Biochemist: The target is bacterial L-rhamnose mutarotase, with this sequence: MERVASIMYLYPGNKEEYKKRHDELWPEMKEALKAHGAANYSIFLDEKTDTLFAYVEVEDKAIYDKIAETEICQKWWKYMAPIMKSNPNNSPVAVDLKEVFYLA

The binder is a nanobody that starts as: QVQLQESGGGLVQAGGSLRLSCVASGRTISDDQTVWFRQAPGKERKFVAAINGGVTYYAESVKGRFTISRDNAKNTVHLQMNSLKPEDTAVYYCHSFDVTRRIDYWGKGTQVTVSS

Here is the predicted structure of the unmutated complex.
């Protein structure tokens, strides 16, 4: 299992909407995450800065990254793009974080 | 220096139309997510419309009345606002994000006032 952490950027005024959309996560999107080896997926919000901190454990990062090629992930990105900073392909702008400490 | 400059705001009667423009200088914004926000006095800045990768998005309160579009030759994003209501009164801000440099650019805003 690889531990992957990143930050993403929510647009102002969308804290409740972001949570609502994830509470109502589309079943097909949930299945796509599982099929690509994702587990223990948490997203934390710094309400003061509108910064999202994502943590996920993946079986294989290269396989997990192929989720981007699925139709369902591209639909989810289009759905989320208006409320957060997004790349031209609608994926969220993300900064990968380096693991600097691990205690099992 | 990179700048976004909004124009096209003003005073208009309810039912009228305005066309806002956001002109970028200092960099090309054709590949950016470009977003119009609005802020009424004493309220949070709220999403109005966005254009990203040729796809457009609208807040529910403006669907069917507002149209966002991009003119890449002029490095400009427009917001056509039809059937304006007093509730649309706000300062309208243009926002663009430079993905490569991870820099937010905001315009200074343009006032839209819709009289009843």
């Amino acid at each position: 299992m690889e531990r992957v952490a990143s930050i993403m950027y929510l647009y102002p005024g969308n804290k409740e909407e972001y949570k609502k959309r994830h509470d109502e996560l589309w079943p097909e999107m949930k299945e796509a995450l599982k099929a690509h080896g994702a587990a223990n997926y948490s997203i934390f919000l710094d309400e003061k800065t509108d910064t999202l901190f994502a943590y996920v454990e993946v079986e294989d990062k290269a396989i997990y990254d192929k989720i981007a090629e699925t139709e369902i992930c591209q639909k989810w990105w289009k759905y989320m793009a208006p409320i957060m900073k997004s790349n031209p392909n609608n994926s969220p702008v993300a900064v990968d974080l380096k693991e600097v400490f691990y205690l099992a | 220096q990179v700048q976004l400059q909004e124009s096209g705001g003003g005073l208009v009667q309810a039912g009228g139309s305005l066309r806002l423009s956001c002109v970028a200088s200092g960099r090309t914004i054709s590949d950016d997510q470009t977003v119009w926000f609005r802020q009424a006095p004493g309220k949070e800045r709220k999403f109005v419309a966005a254009i990203n990768g040729g796809v457009t998005y609208y807040a529910e309160s403006v669907k069917g009345r507002f149209t966002i579009s991009r003119d890449n030759a002029k490095n400009t994003v427009h917001l056509q606002m039809n059937s304006l209501k007093p509730e649309d009164t706000a300062v309208y801000y243009c926002h663009s994000f430079d993905v490569t440099r991870r820099i937010d650019y905001w315009g200074k805003g343009t006032q839209v006032t819709v009289s009843s």

Where does it sit?

Structural biologist: Against a helix carrying target Lys78 and Pro82, and the loops around Tyr11 and from Met84 to Val95. Binder Gln33 hydrogen-bonds to target Tyr11, while CDR2 and CDR3 spread over the helix and the longer loop. Numbering is sequential along each chain. The structures and all effects on binding are computed, not measured.

Biochemist: What happens on changing binder asparagine 52 to valine, glycine 53 to glutamine and phenylalanine 97 to serine?

Structural biologist: The modelled interface deteriorates. Valine cannot make Asn52's side-chain hydrogen bonds to target Asn90 and the Asn87 backbone, and serine lacks the ring that lies against target Lys85 and Val93. Either loss could matter, but the new pose is uncertain.

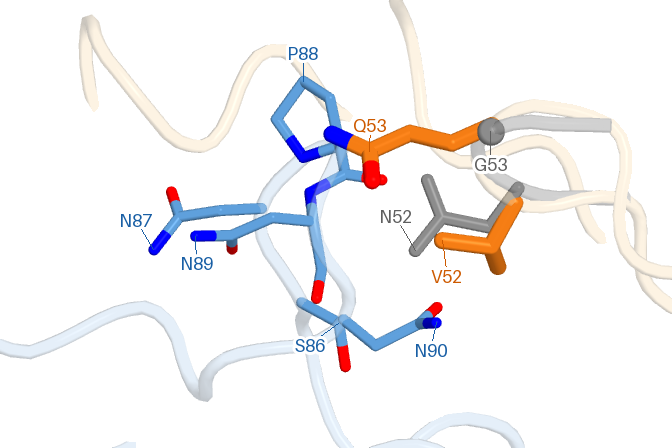
Asparagine 52 to valine and glycine 53 to glutamine, overlaid on the earlier pose near target Asn87 and Asn90, with old side chains gray, new ones orange and target residues blue. Here and below, any dashes link polar atoms that lie close in one sampled model; the text counts only contacts that most of the models share.

Biochemist: From the start again, aspartate 31 to glutamate, tyrosine 57 to phenylalanine and aspartate 104 to leucine?

Structural biologist: That is predicted to be deleterious, with no reliable placement. Leucine cannot keep Asp104's salt bridge to target Lys85, and phenylalanine lacks the hydroxyl for bonding to target Asn90.

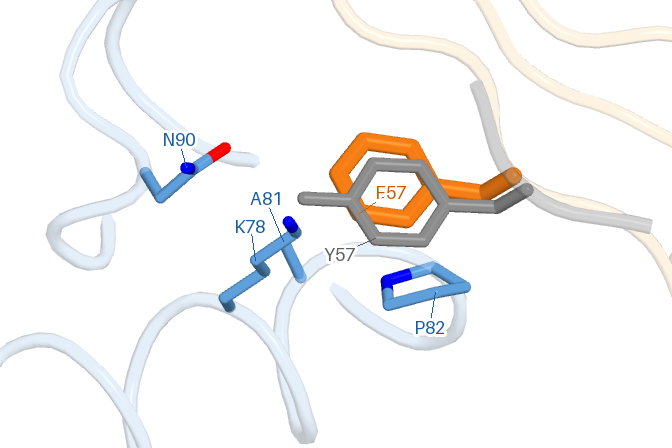
Tyrosine 57 to phenylalanine, beside target Lys78, Pro82 and Asn90.

Biochemist: And aspartate 31 to glutamate with asparagine 52 to phenylalanine?

Structural biologist: Also deleterious in the prediction. The pose is unresolved, but a bulky ring probably suits the target's polar loop less than Asn52's small amide.

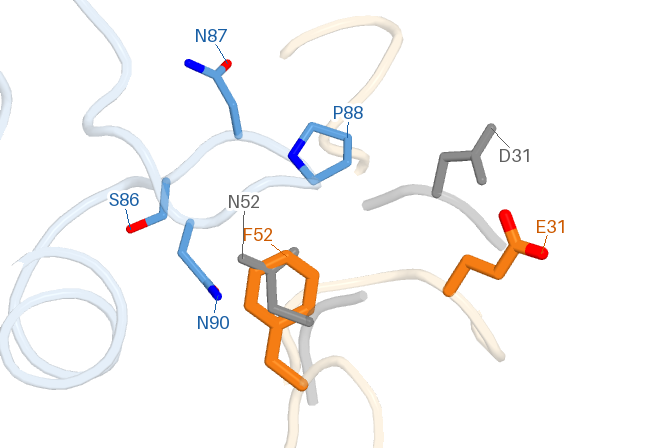
Asparagine 52 to phenylalanine and aspartate 31 to glutamate, near target Asn87, Pro88 and Asn90.

Biochemist: Phenylalanine 97 to glutamate with arginine 102 to tyrosine?

Structural biologist: The modelled interface worsens. The original residues rest against target Lys85, Val93 and Val95. Glutamate may suit that partly nonpolar surface poorly, though the new contacts are unclear.

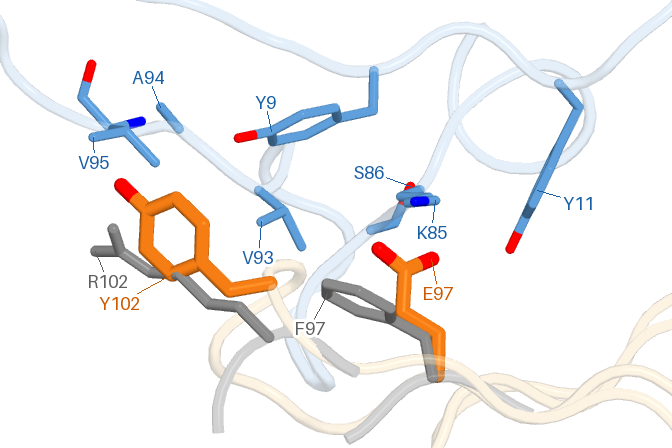
Phenylalanine 97 to glutamate and arginine 102 to tyrosine, overlaid on the earlier pose near target Lys85, Val93 and Val95.

Biochemist: Threonine 56 to isoleucine with tyrosine 57 to glycine?

Structural biologist: The modelled interface improves, making this the working design. Tyr57's contacts with target Lys78, Pro82 and Asn90 give way to both new residues grazing Pro82. However, binder Val55 now meets Lys78, and binder Gln33 and Arg102 gain hydrogen bonds to the target backbone at Ser86 and Ala94. Removing the ring may let the nanobody settle closer.

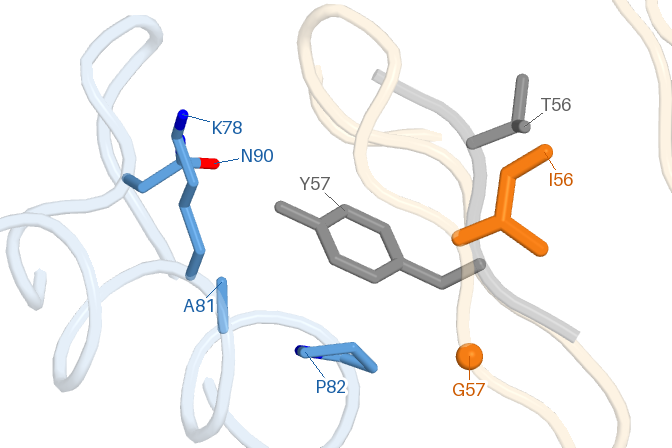
Tyrosine 57 to glycine and threonine 56 to isoleucine, near target Lys78 and Pro82.

Biochemist: On that background, valine 55 to serine and aspartate 104 to threonine?

Structural biologist: The pair is predicted to be deleterious. Without a dependable pose, I can only suspect lost packing against target Lys78 and the missing charge opposite Lys85.

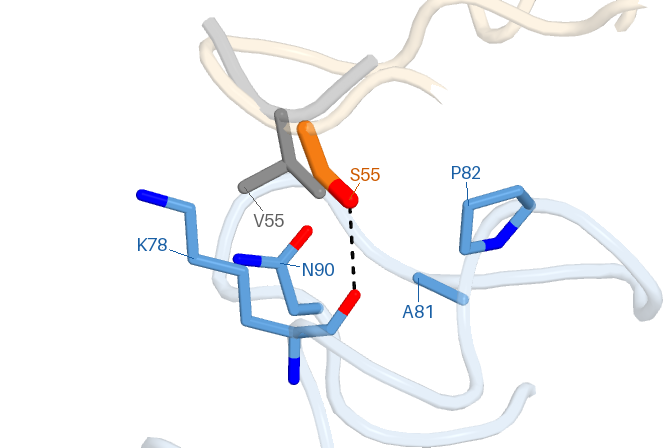
Valine 55 to serine, near target Lys78 and Pro82.

Biochemist: Alanine 50 to valine with glycine 57 to leucine?

Structural biologist: The modelled interface deteriorates. Val50 lies against target Pro82 as alanine does, and Leu57 makes fuller contact there than glycine. The contacts don't explain the decline, though crowding is possible.

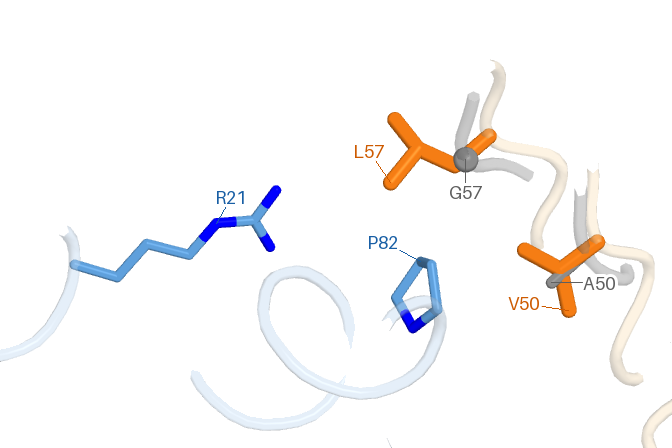
Glycine 57 to leucine and alanine 50 to valine, with target Arg21 and Pro82.

Biochemist: Asparagine 52 to tyrosine and aspartate 104 to tyrosine?

Structural biologist: Strongly deleterious, by prediction. Large rings replace the short polar partners of target Asn87, Asn90 and Lys85, plausibly disrupting both patches. No trustworthy pose emerges.

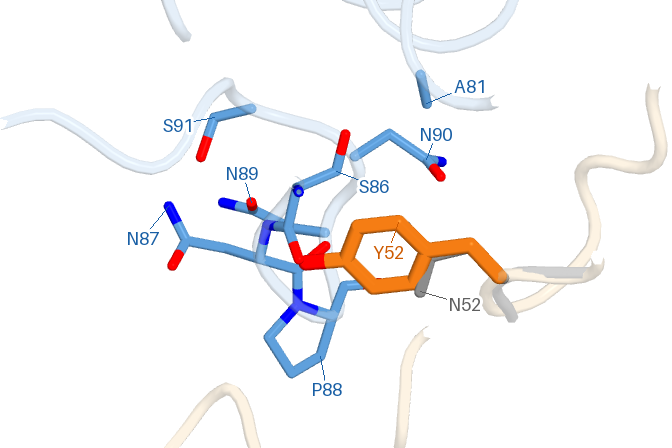
Asparagine 52 to tyrosine, overlaid on the earlier pose near target Asn87 and Asn90.

Biochemist: What about asparagine 52 to glycine, glycine 57 to asparagine and aspartate 104 to glutamate?

Structural biologist: The modelled interface deteriorates sharply, and its geometry is uncertain. Glutamate keeps the charge facing target Lys85 but is longer, while glycine removes the amide that bonds to the target loop. Asn57 also adds bulk near target Pro82.

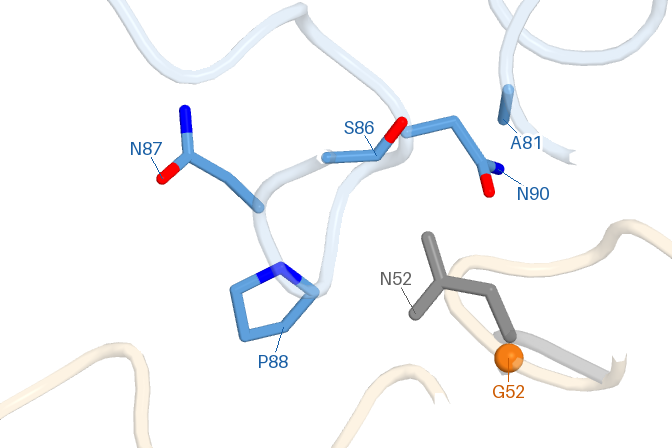
Asparagine 52 to glycine, overlaid on the earlier pose near target Asn87 and Asn90.

Biochemist: Aspartate 31 to glutamate with valine 55 to alanine?

Structural biologist: This is predicted to be beneficial and becomes the working design. Glu31 still only brushes target Pro88, Ala55 keeps the contact with target Lys78, and binder Arg102 loses its bond to target Ala94. These contacts leave the gain unexplained.

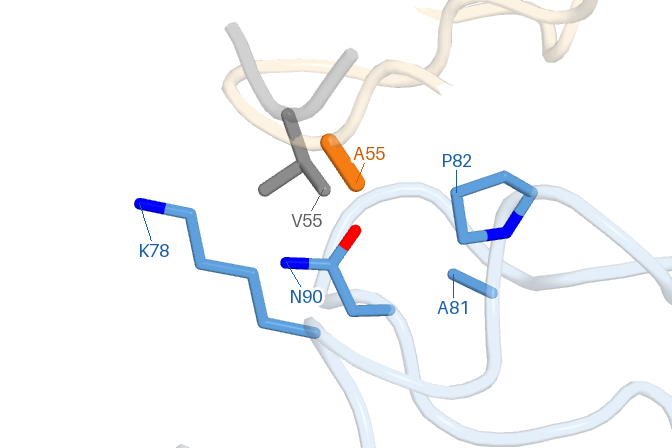
Valine 55 to alanine, near target Lys78 and Pro82.

Biochemist: Glycine 54 to tyrosine, glycine 57 to methionine and aspartate 104 to glycine?

Structural biologist: The prediction is strongly deleterious, with no clear placement. The original glycines skim target Lys78 and Pro82, where large side chains may not fit, and Gly104 cannot form a salt bridge.

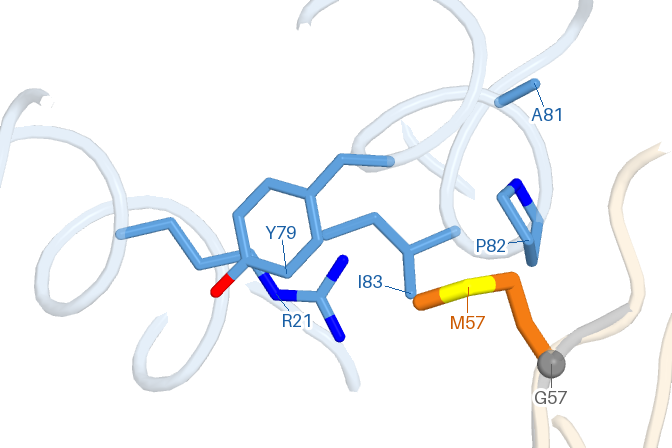
Glycine 57 to methionine, overlaid on the earlier pose near target Pro82 and Ile83.

Biochemist: Glycine 54 to valine with aspartate 104 to glycine?

Structural biologist: Again the modelled interface deteriorates greatly. Losing target Lys85's acidic partner is a plausible cause, but the pose is unsettled, and both designs with Gly104 also enlarge binder position 54.

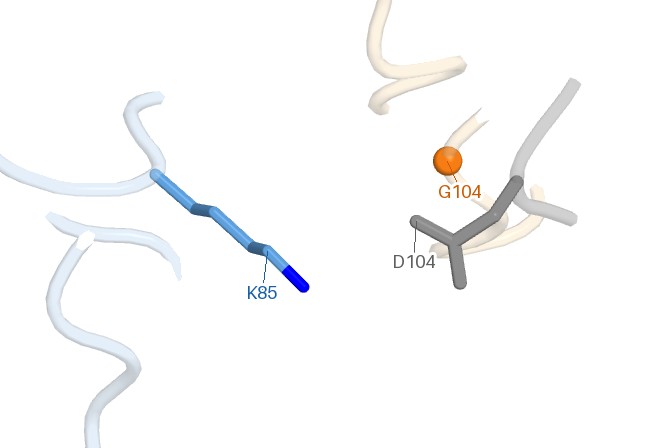
Aspartate 104 to glycine, with target Lys85.

Biochemist: Glutamine 33 to glutamate, asparagine 52 to glutamine and phenylalanine 97 to isoleucine?

Structural biologist: Together they are predicted to be highly deleterious. Gln33 bonds to target Tyr11 and the backbone of Ala81, Met84 and Ser86, and glutamate lacks its hydrogen-bond donor. The other changes lengthen an amide and remove a ring. With no reliable pose, all remain suspects.

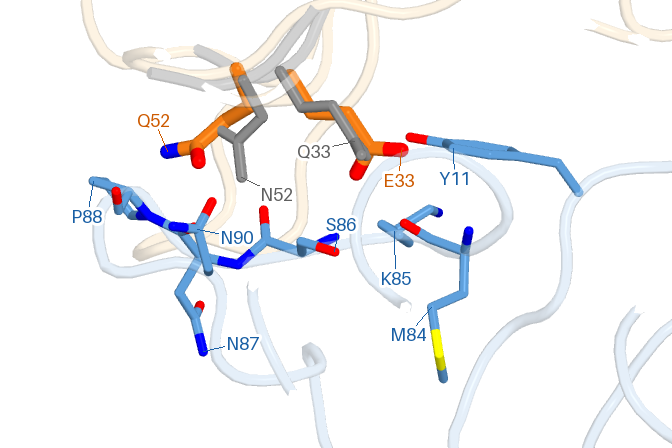
Glutamine 33 to glutamate and asparagine 52 to glutamine, overlaid on the earlier pose near target Tyr11, Ser86 and Asn90.

Biochemist: Glycine 57 to proline with phenylalanine 97 to histidine?

Structural biologist: A large deterioration is predicted. Proline may strain CDR2 beside target Pro82, and histidine offers target Lys85 and Val93 a more polar ring, though neither can be placed with confidence.

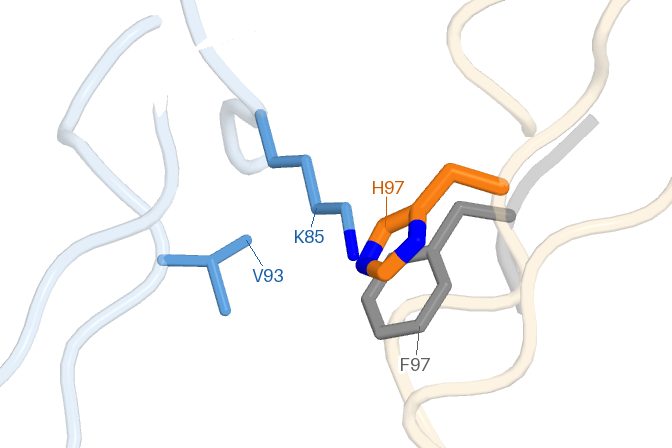
Phenylalanine 97 to histidine, with target Lys85 and Val93.

Biochemist: Glycine 53 to asparagine with valine 99 to serine?

Structural biologist: The modelled interface improves greatly, giving a new working design. Gly53 has no stable contact, whereas Asn53 hydrogen-bonds to the backbone of target Pro88 and, through its own backbone, to target Asn90. Ser99 keeps valine's light contact with target Asn87 and Pro88 but leaves Val93. The new bonds offer an explanation, although neither change is tested alone.

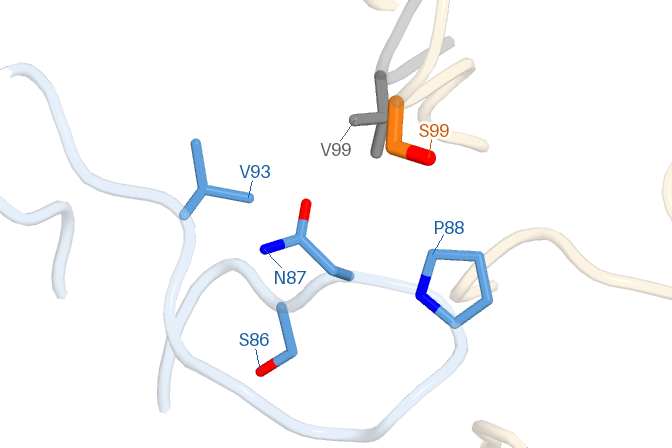
Valine 99 to serine, near target Asn87, Pro88 and Val93.

Biochemist: Isoleucine 29 to phenylalanine, glutamate 31 to aspartate and threonine 34 to methionine?

Structural biologist: These are predicted to be beneficial and join the working design. Asp31 sits against target Pro88, which Glu31 only grazes. Binder positions 29 and 34 have no lasting target contact before or after, so any contribution is presumably through CDR1's shape.

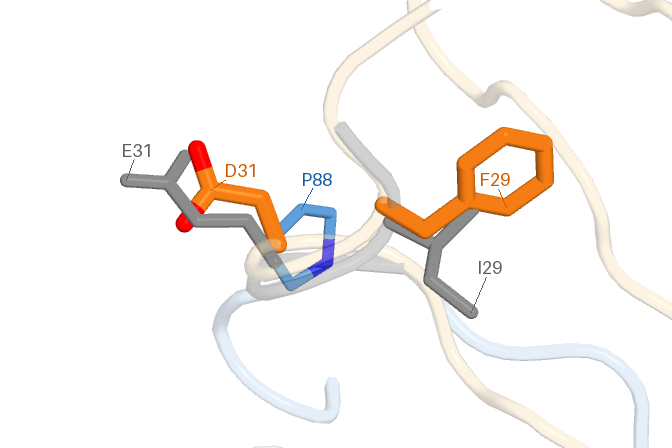
Glutamate 31 to aspartate and isoleucine 29 to phenylalanine, with target Pro88.

Biochemist: Asparagine 53 to serine with isoleucine 56 to threonine?

Structural biologist: The modelled interface deteriorates sharply. Ser53 keeps the bond to target Pro88 but loses Asn90, while Thr56 still skims target Pro82. Binder Phe47 also loses its backbone bond to target Pro12 and its packing against Asn14 and Pro82, suggesting a wider shift.

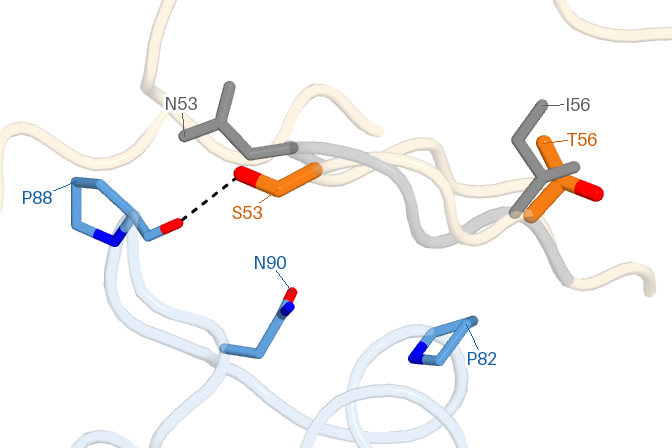
Asparagine 53 to serine and isoleucine 56 to threonine, with target Pro82, Pro88 and Asn90.

Biochemist: Valine 35 to serine with serine 99 to glycine?

Structural biologist: That is predicted to be deleterious. Ser35 retains little of valine's contact with target Tyr11, and position 99 still just brushes the target loop. Binder His95 and Arg102 gain contacts with target Tyr11 and Val93, apparently without compensating.

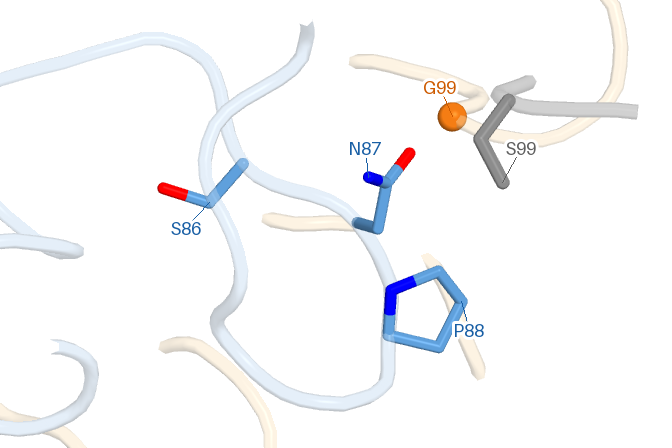
Serine 99 to glycine, near target Ser86, Asn87 and Pro88.

Biochemist: Which design comes out best?

Structural biologist: The one carrying Phe29, Met34, Asn53, Ala55, Ile56, Gly57 and Ser99. Its interface is confidently modelled and predicted to be far better than the starting one: QVQLQESGGGLVQAGGSLRLSCVASGRTFSDDQMVWFRQAPGKERKFVAAINNGAIGYAESVKGRFTISRDNAKNTVHLQMNSLKPEDTAVYYCHSFDSTRRIDYWGKGTQVTVSS

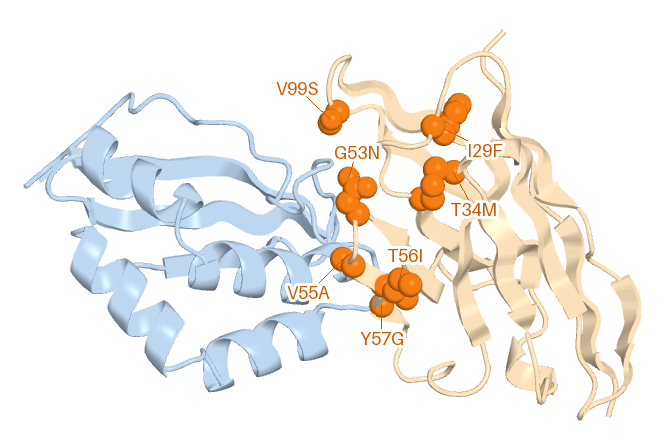
The final complex, with the target pale blue, the binder pale orange and side chains that differ from the start as orange spheres.

Biochemist: So what does this target want from a binder?

Structural biologist: The predictions favor amides that bond to its exposed backbone: binder Gln33 beside target Ala81, Met84 and Ser86, and binder Asn52 and Asn53 along the target's Asn87 to Asn90 loop. They favor nonpolar packing too, with binder Val35, Phe37 and Phe47 around target Tyr11, and binder Phe97 against target Lys85 and Val93. Short acids fit at binder positions 104, pairing with Lys85, and 31, against target Pro88. Facing the target helix, small residues are favored at binder positions 50, 54, 55 and 57.

They disfavor adding bulk against that helix, or replacing binder Asn52, Phe97 or Asp104. Since every design combines changes, each individual preference remains an inference.